# Mutants of a helical minibinder against ComFB

The target was the competence protein ComFB from Alicyclobacillaceae, or possibly one domain of it.

Target sequence: MVFNVTETMVKDLFTQGFLEHRKLVCNCARCQDDILAMALNHLPARYVSSDKGEVFVKAQSFNPQLQSDVLRELELAAEKVGQRPRHS

The site was mostly helical, with exposed hydrophobic side chains bordered by charged and polar ones. A 94-residue minibinder covered it with its first and third helices.

Starting binder sequence: SKEADDLIDEFIQFFDDLMDQYVAVAKDDDKDDRRDLRKLRRIIRKGKKTLRKMKKAGASLDDVLKFLMDVLNALQKPIINIPIRNTIRAIANN

Folding the sequences together gives this model.
């Protein structure tokens, strides 16, 4: 199967860590989706294929440099979305 | 099987490399980083020990993959916490 490691990382880091440490200007579902979309669009896709699938995708997501890159993009996106929320 | 044995050897090396990477990223003077590194080290040590036992016992590929996922799931929270603290603190200090 083919997996997008970047998408997995962004969603995991956002839900399991970023929101616990960063208070958003607006915490509604639209603003969260806007943050995720913006961060994903600023990060390179990393597609992998694996017969052993989930194990290798999860292991690749533990790269600390990639996690730091993702967190920086999430912070930039949260700042931009917070300045101009689309729902108000 | 040879495939299972090769996978075990590959992940023992991966866990050693992972530990070194997170030791380098963590801040020595940060109490929370030291705690998360201790959790990481404990999980990795136990995981490697079990993998070596599974290799000696001739464990199946399916059993190795299942166990590896359990170890990776246990590692997820301490792994995420270290770069989050470092990234969030850098932003807040400016």
């Amino acid at each position: 199967m083919v997996f997008n490691v970047t998408e997995t990382m962004v969603k995991d880091l956002f839900t399991q860590g970023f929101l616990e440490h960063r208070k958003l200007v607006c915490n509604c579902a639209r603003c969260q989706d806007d943050i995720l979309a913006m961060a994903l669009n600023h990060l390179p896709a990393r597609y992998v294929s694996s017969d052993k699938g989930e194990v290798f995708v999860k292991a690749q997501s533990f790269n600390p440099q990639l996690q730091s890159d993702v967190l920086r993009e999430l912070e930039l996106a949260a700042e931009k979305v917070g300045q101009r929320p689309r729902h108000s | 099987s040879k495939e299972a044995d090769d996978l075990i050897d590959e992940f023992i090396q991966f866990f050693d490399d992972l530990m070194d990477q997170y030791v380098a990223v963590a801040k020595d003077d940060d109490k929370d980083d030291r705690r998360d590194l201790r959790k990481l080290r404990r999980i990795i040590r136990k995981g490697k020990k079990t993998l070596r036992k599974m290799k000696k016992a001739g464990a199946s590929l399916d059993d190795v993959l299942k166990f590896l996922m359990d170890v990776l799931n246990a590692l997820q929270k301490p792994i995420i916490n270290i770069p989050i603290r470092n990234t969030i603190r850098a932003i807040a200090n400016n």

All structures and outcomes here were computed; none was measured.

At the start, binder helix 1 ran along target K52, V55, F56, A59, F62 and P64. Helix 3 shared part of that surface and continued across target L13, G17, F18, H21 and L71. Each mutant was compared with the parent sequence, meaning the best design up to that point.

## 1. E3K + L72D + K77S

With these three mutations in the binder, binding was predicted to weaken sharply. In the parent, E3 and K77 formed salt bridges with target K52 and E20, and L72 sat among target V55, K58, A59 and F62. The mutant could not be placed reliably on the target. Burying aspartate in that largely nonpolar patch was a plausible cause, but the three effects were not separated.

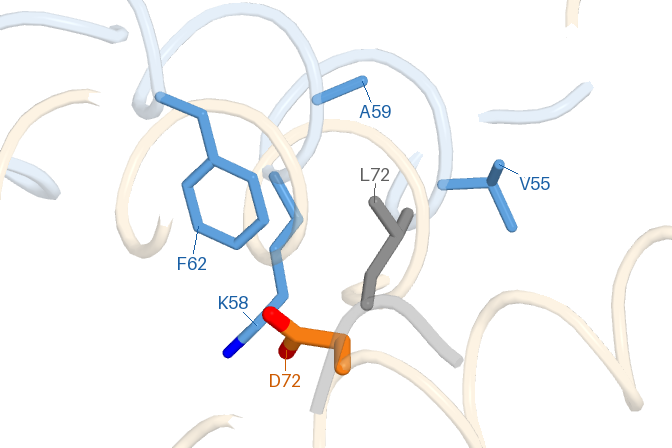
L72D laid onto the parent's pose near target V55, K58, A59 and F62, with the old side chain gray, the new one orange and target residues blue. Each close-up shows one of several predicted models, with close polar atoms joined by dashes; the text goes by what most predictions agree on, which may be fewer bonds.

## 2. M69Y

M69Y made predicted binding no different. On helix 3, methionine lay against target E54, V55 and K58. Tyrosine kept the first two contacts, suggesting that the third was dispensable at this position. The parent was kept.

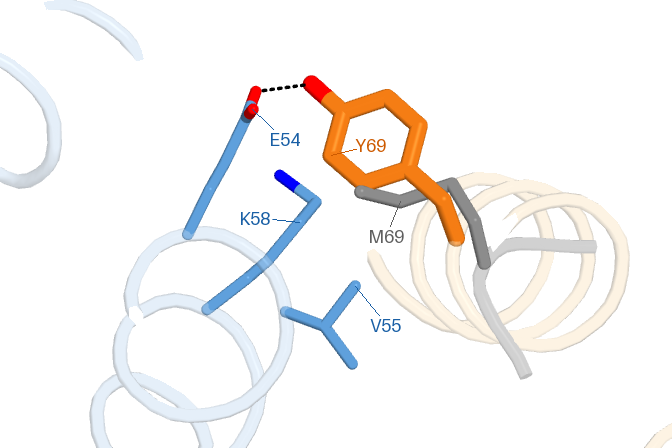
M69Y beside target E54, V55 and K58.

## 3. R85A

Variant R85A was modelled as a binder equivalent to the parent sequence. The helix 3 arginine only grazed target H21, and alanine made no lasting contact. Binder Y22 also lost its hydrogen bond to target Q67, and binder I88 its contact with target F18, at no evident cost.

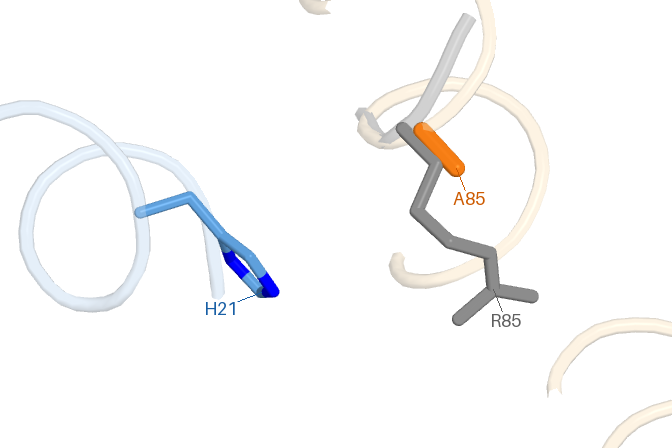
R85A near target H21.

## 4. I91L

The I91L variant's predicted affinity was maintained. Both isomers rested against target E75 near the end of helix 3, so the placement of the side-chain branch seemed unimportant there.

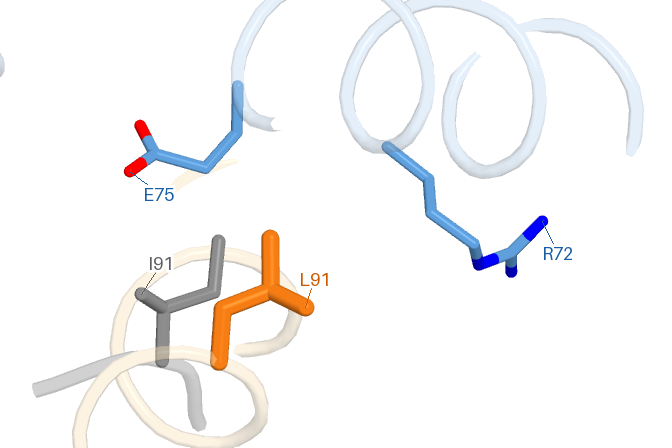
I91L with target R72 and E75.

## 5. F14Y + Y22F + I88L

F14Y + Y22F + I88L appeared beneficial to computed binding, and this mutant became the parent sequence. On helix 1, Y14 stayed against target A59 and added a hydrogen bond to its backbone. F22 remained on target P64 but, lacking the hydroxyl, gave up hydrogen bonds to target Q67 and the F62 backbone.

On helix 3, L88 reached target H21 as well as F18, while binder I91 picked up target R72. The gains presumably outweighed the lost bonds, although no single mutation could be credited.

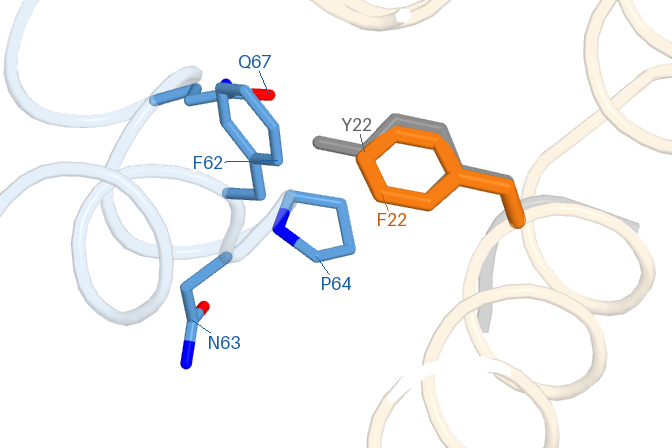
Y22F among target F62, N63, P64 and Q67.

## 6. I80M

The short version for I80M: no change expected in binding. Methionine touched target L13 and Q16 just as isoleucine had, so a more flexible hydrophobic chain apparently served equally well in this part of helix 3.

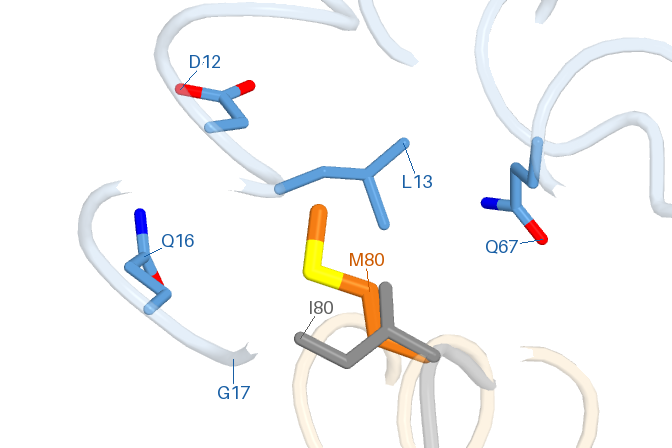
I80M with target D12, L13, Q16, G17 and Q67.

## 7. N73Q

When N73Q was introduced, predicted binding stayed about the same. Either amide on helix 3 merely brushed target K58. Binder Q76 gained contact with target Q16, without evident benefit.

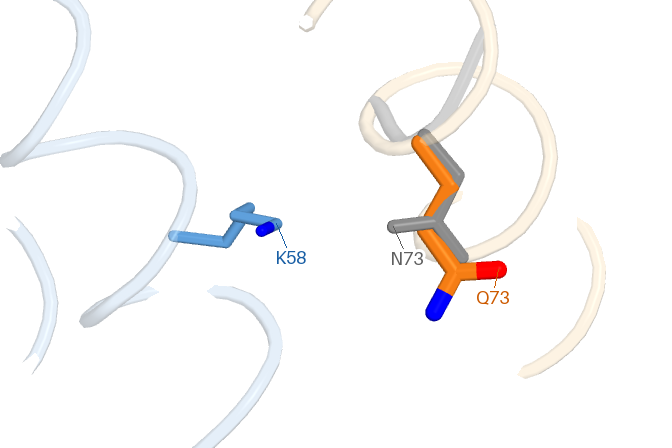
N73Q near target K58.

## 8. L72Y

L72Y made modelled binding weaker. Tyrosine met the same target residues as leucine: V55, K58, A59 and F62. However, binder Q76 lost its hydrogen bond to target K58, and binder E10 came off target F56. The larger, more polar side chain probably fitted this patch poorly and disturbed contacts around it. A preference for leucine's size and nonpolar character would also fit the mutant containing L72D.

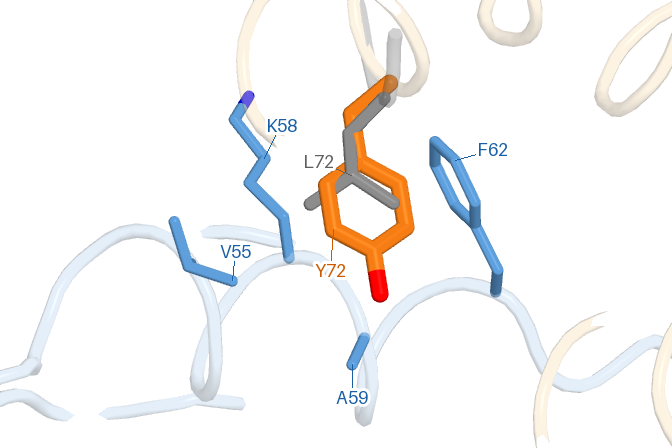
L72Y among target V55, K58, A59 and F62.

## 9. L68R

Variant L68R behaved as a compromised binder in the prediction. Arginine on helix 3 still touched target V55, and binder T87 gained target R72. On helix 1, though, L7 and E10 left target F56, and E3 lost its salt bridge to target K52. A long, charged side chain over a nonpolar valine may have unsettled that end of the interface.

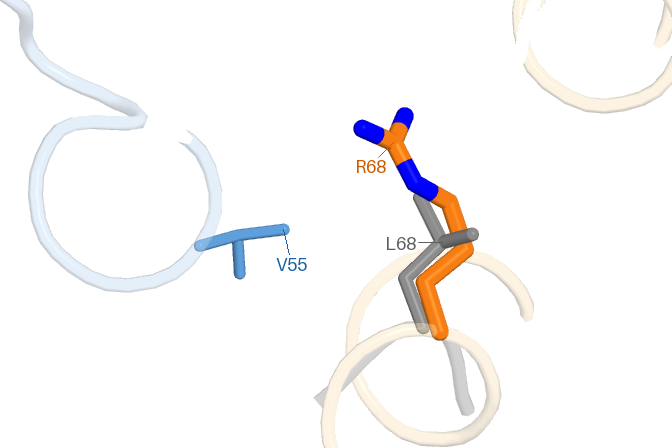
L68R beside target V55.

## 10. I84T

The I84T variant's computed affinity increased greatly, making it the new parent sequence. Like isoleucine, threonine sat against target G17, H21 and L71. The gains came further along helix 3, where Q76 formed a hydrogen bond to target D12 and I80 settled against the same residue. A smaller side chain opposite the glycine may have let the helix seat better, though the contacts only partly explained so large an effect.

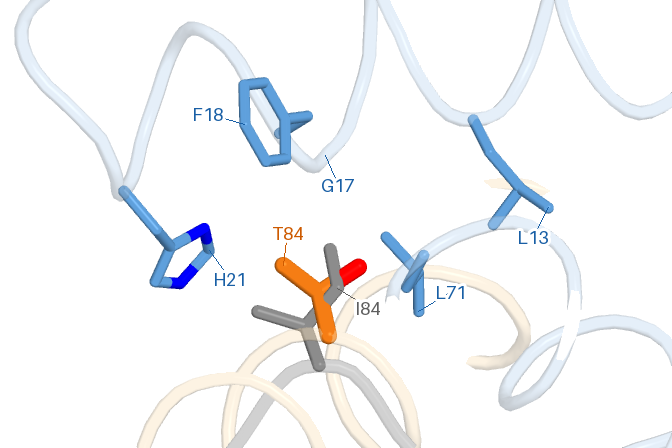
I84T with target L13, G17, F18, H21 and L71.

## 11. E3K

E3K appeared inconsequential for predicted binding. Reversing the charge at the start of helix 1 removed the salt bridge to target K52 and left no stable contact. That peripheral ion pair seemed to contribute little, which pointed to L72D or K77S as the likelier problem in mutant 1, although the parent had since changed.

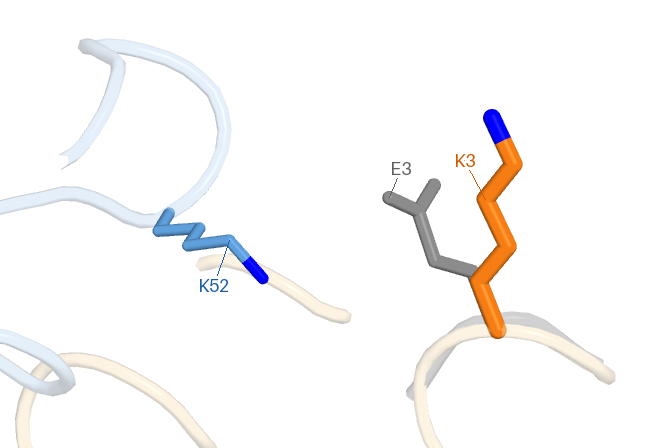
E3K near target K52.

## 12. F11I

For F11I, the prediction in brief was likely no change. Phenylalanine on helix 1 had covered target V55, F56 and A59, whereas isoleucine held none of them, and binder L65 also lost target V55. The contacts did not explain why so much packing could be spared.

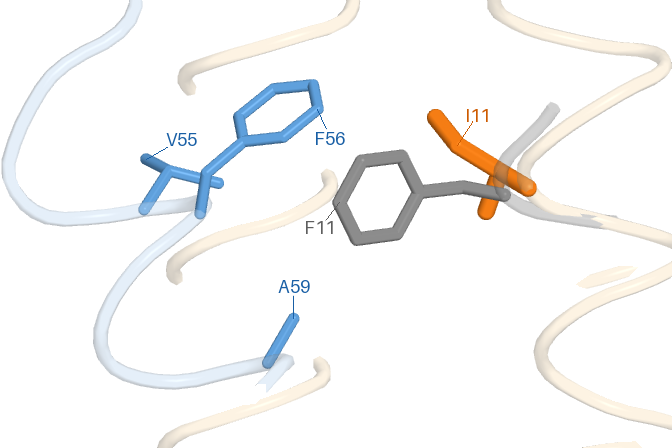
F11I facing target V55, F56 and A59.

## 13. I79Y

Once I79Y was introduced, predicted binding weakened greatly. Isoleucine on helix 3 had leaned on target F62. Tyrosine kept that contact and added target P64, while the backbone of binder I80 gained a hydrogen bond to target Q67. These additions gave no explanation for the loss. Crowding by the ring or a poorly accommodated hydroxyl was a possible cause.

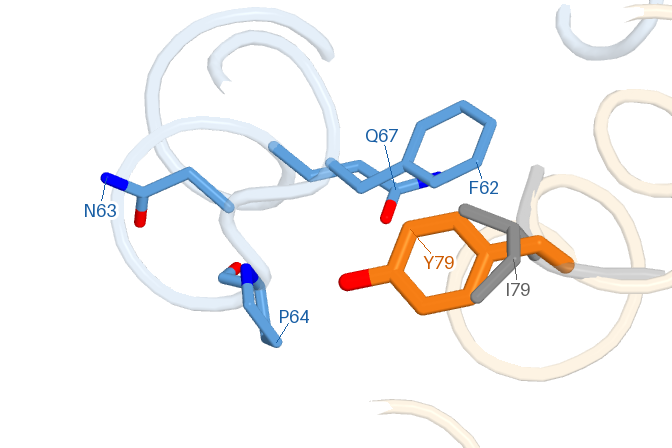
I79Y with target F62, N63, P64 and Q67.

## 14. F22L

F22L made computed binding weaker. In this parent, the helix 1 phenylalanine lay over target F62 and P64. Leucine engaged neither consistently, and binder L75 also lost target F62. The shorter, branched side chain probably could not cross the gap that phenylalanine and tyrosine had both spanned.

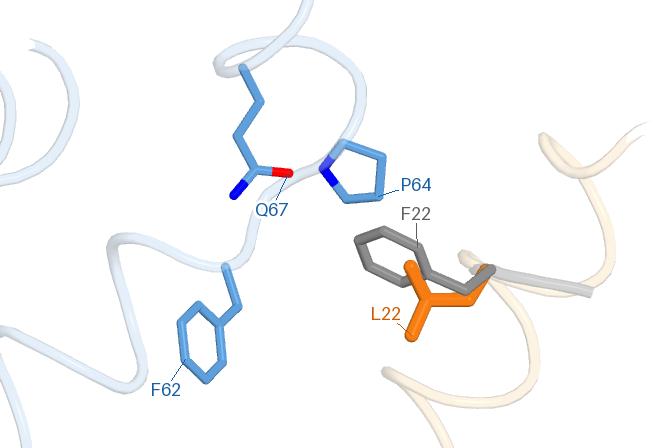
F22L opposite target F62, P64 and Q67.

## 15. L61Y + M69Y + Q76E

This triple variant on helix 3 was predicted to bind about as well as the parent sequence. Y61 touched target K52 as leucine had, while Y69 retained target V55 but lost E54 and K58. Binder Q76 had hydrogen-bonded to target D12 and K58. Glutamate stayed on target F62 and formed a salt bridge with K58, but brought its negative charge close to D12, so attraction and repulsion may have cancelled. Binder E3 also lost its salt bridge, and binder L75 its contact with target F62.

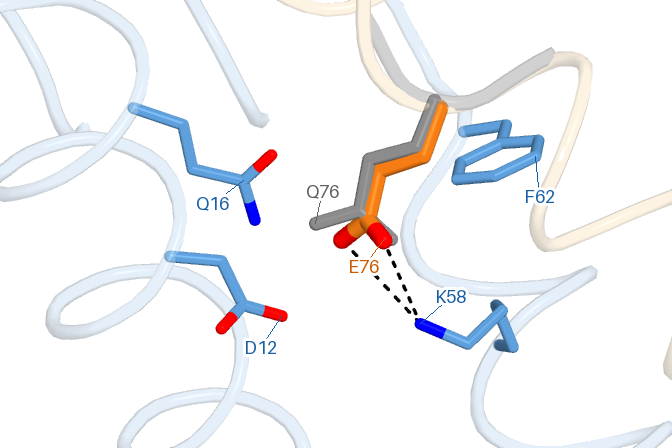
Q76E among target D12, Q16, K58 and F62.

## 16. L7P

The L7P variant's modelled affinity held steady. Proline gave up leucine's contact with target F56. Binder F11 also left that residue, binder E3 lost its salt bridge, and binder L75 came off target F62. Proline usually disrupts helices, so its tolerance suggested that the beginning of helix 1 contributed little.

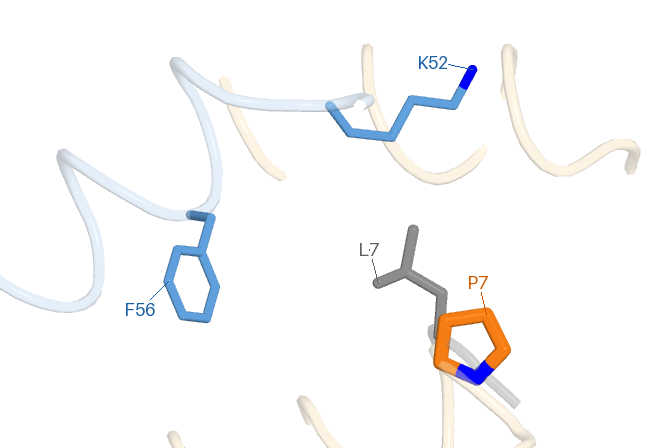
L7P near target K52 and F56.

## 17. P83T

P83T appeared beneficial to predicted binding and was carried into the parent sequence. Proline had simply rested against target Q67. Threonine kept that contact, hydrogen-bonded to the same residue and reached target L71. Binder Q76 also gained a hydrogen bond to target Q16, and binder L7 a contact with target K52. Both the new hydroxyl and the removal of a proline from within helix 3 could have helped.

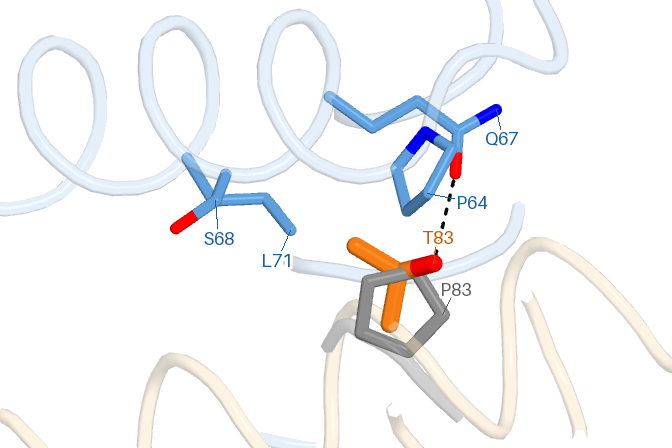
P83T with target P64, Q67, S68 and L71.

## 18. F22M + K56R + N94Q

The short version for F22M + K56R + N94Q: likely no change in computed binding. M22 only skimmed target P64, where phenylalanine had packed. Binder position 56, on helix 2, had no persistent target contact in either form, and the terminal Q94 gained just a glancing one with target R72. Flexible methionine may have suited position 22 better than leucine did, but compensation by the other mutations was not excluded.

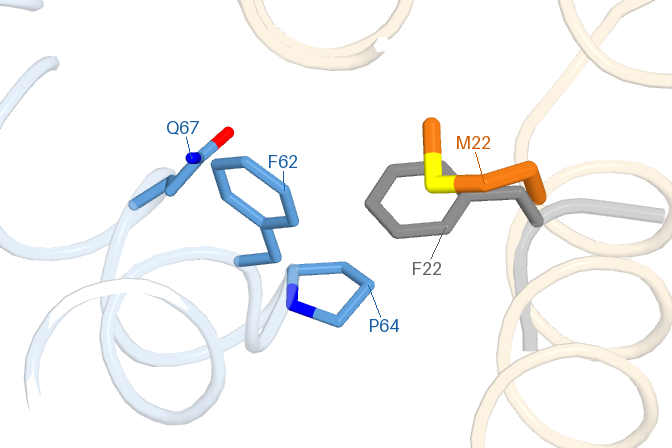
F22M opposite target F62, P64 and Q67.

## 19. E3W + F11M + A90K

With these mutations introduced, binding was expected to stay about the same. W3 lost the salt bridge to target K52, and M11 kept only a faint contact with target A59 in place of packing across V55, F56 and A59. On helix 3, K90 grazed target R72 as alanine had. The result agreed with the earlier tolerance at binder positions 3 and 11.

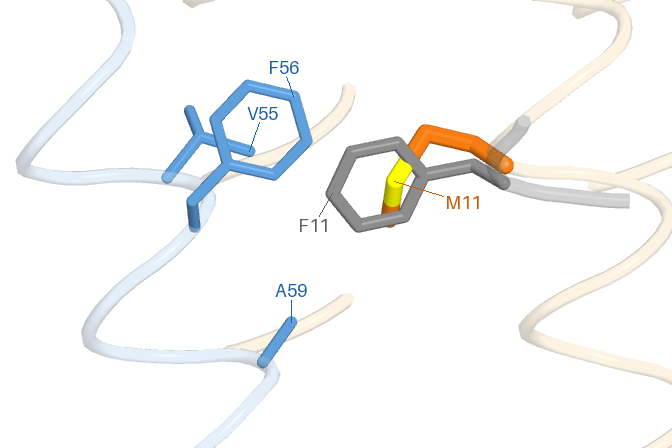
F11M facing target V55, F56 and A59.

## The best design and what the target favored

The best design was mutant 17, which carried F14Y + Y22F + P83T + I84T + I88L relative to the start. It ranked far above the starting binder, and its interface was predicted with confidence.

Final binder sequence: SKEADDLIDEFIQYFDDLMDQFVAVAKDDDKDDRRDLRKLRRIIRKGKKTLRKMKKAGASLDDVLKFLMDVLNALQKPIINITTRNTLRAIANN

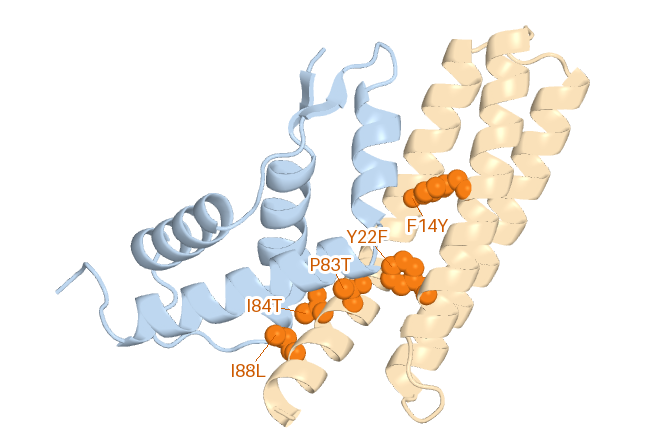
The final complex, with the target pale blue, the binder pale orange and side chains that differ from the start shown as orange spheres.

The predictions favored medium-sized aliphatic side chains on helix 3 against target V55, A59 and F62, supplied by binder L68, L72 and I79. Tyrosine at 72, arginine at 68 and especially tyrosine at 79 were disfavored, even though each kept its local contacts. At binder position 22, an aromatic ring maintained packing on target P64; leucine was disfavored, while methionine was tolerated in combination.

Further along helix 3, the predictions favored small, polar threonines at 83 and 84, the first bonding to target Q67 and the second lying against target G17, H21 and L71. Binder Y14, F22 and L88 were supported as a group. Binder Q76 and K77 supplied polar links to target Q16, K58 and E20, though neither was varied alone.

Binder positions 3, 7, 11, 69, 73, 80, 85 and 91 accepted the substitutions tried. Overall, the predictions favored preserving the hydrophobic fit around target V55 and F62, avoiding extra bulk or charge at binder 68, 72 and 79, and presenting compact side chains toward target Q67 and G17.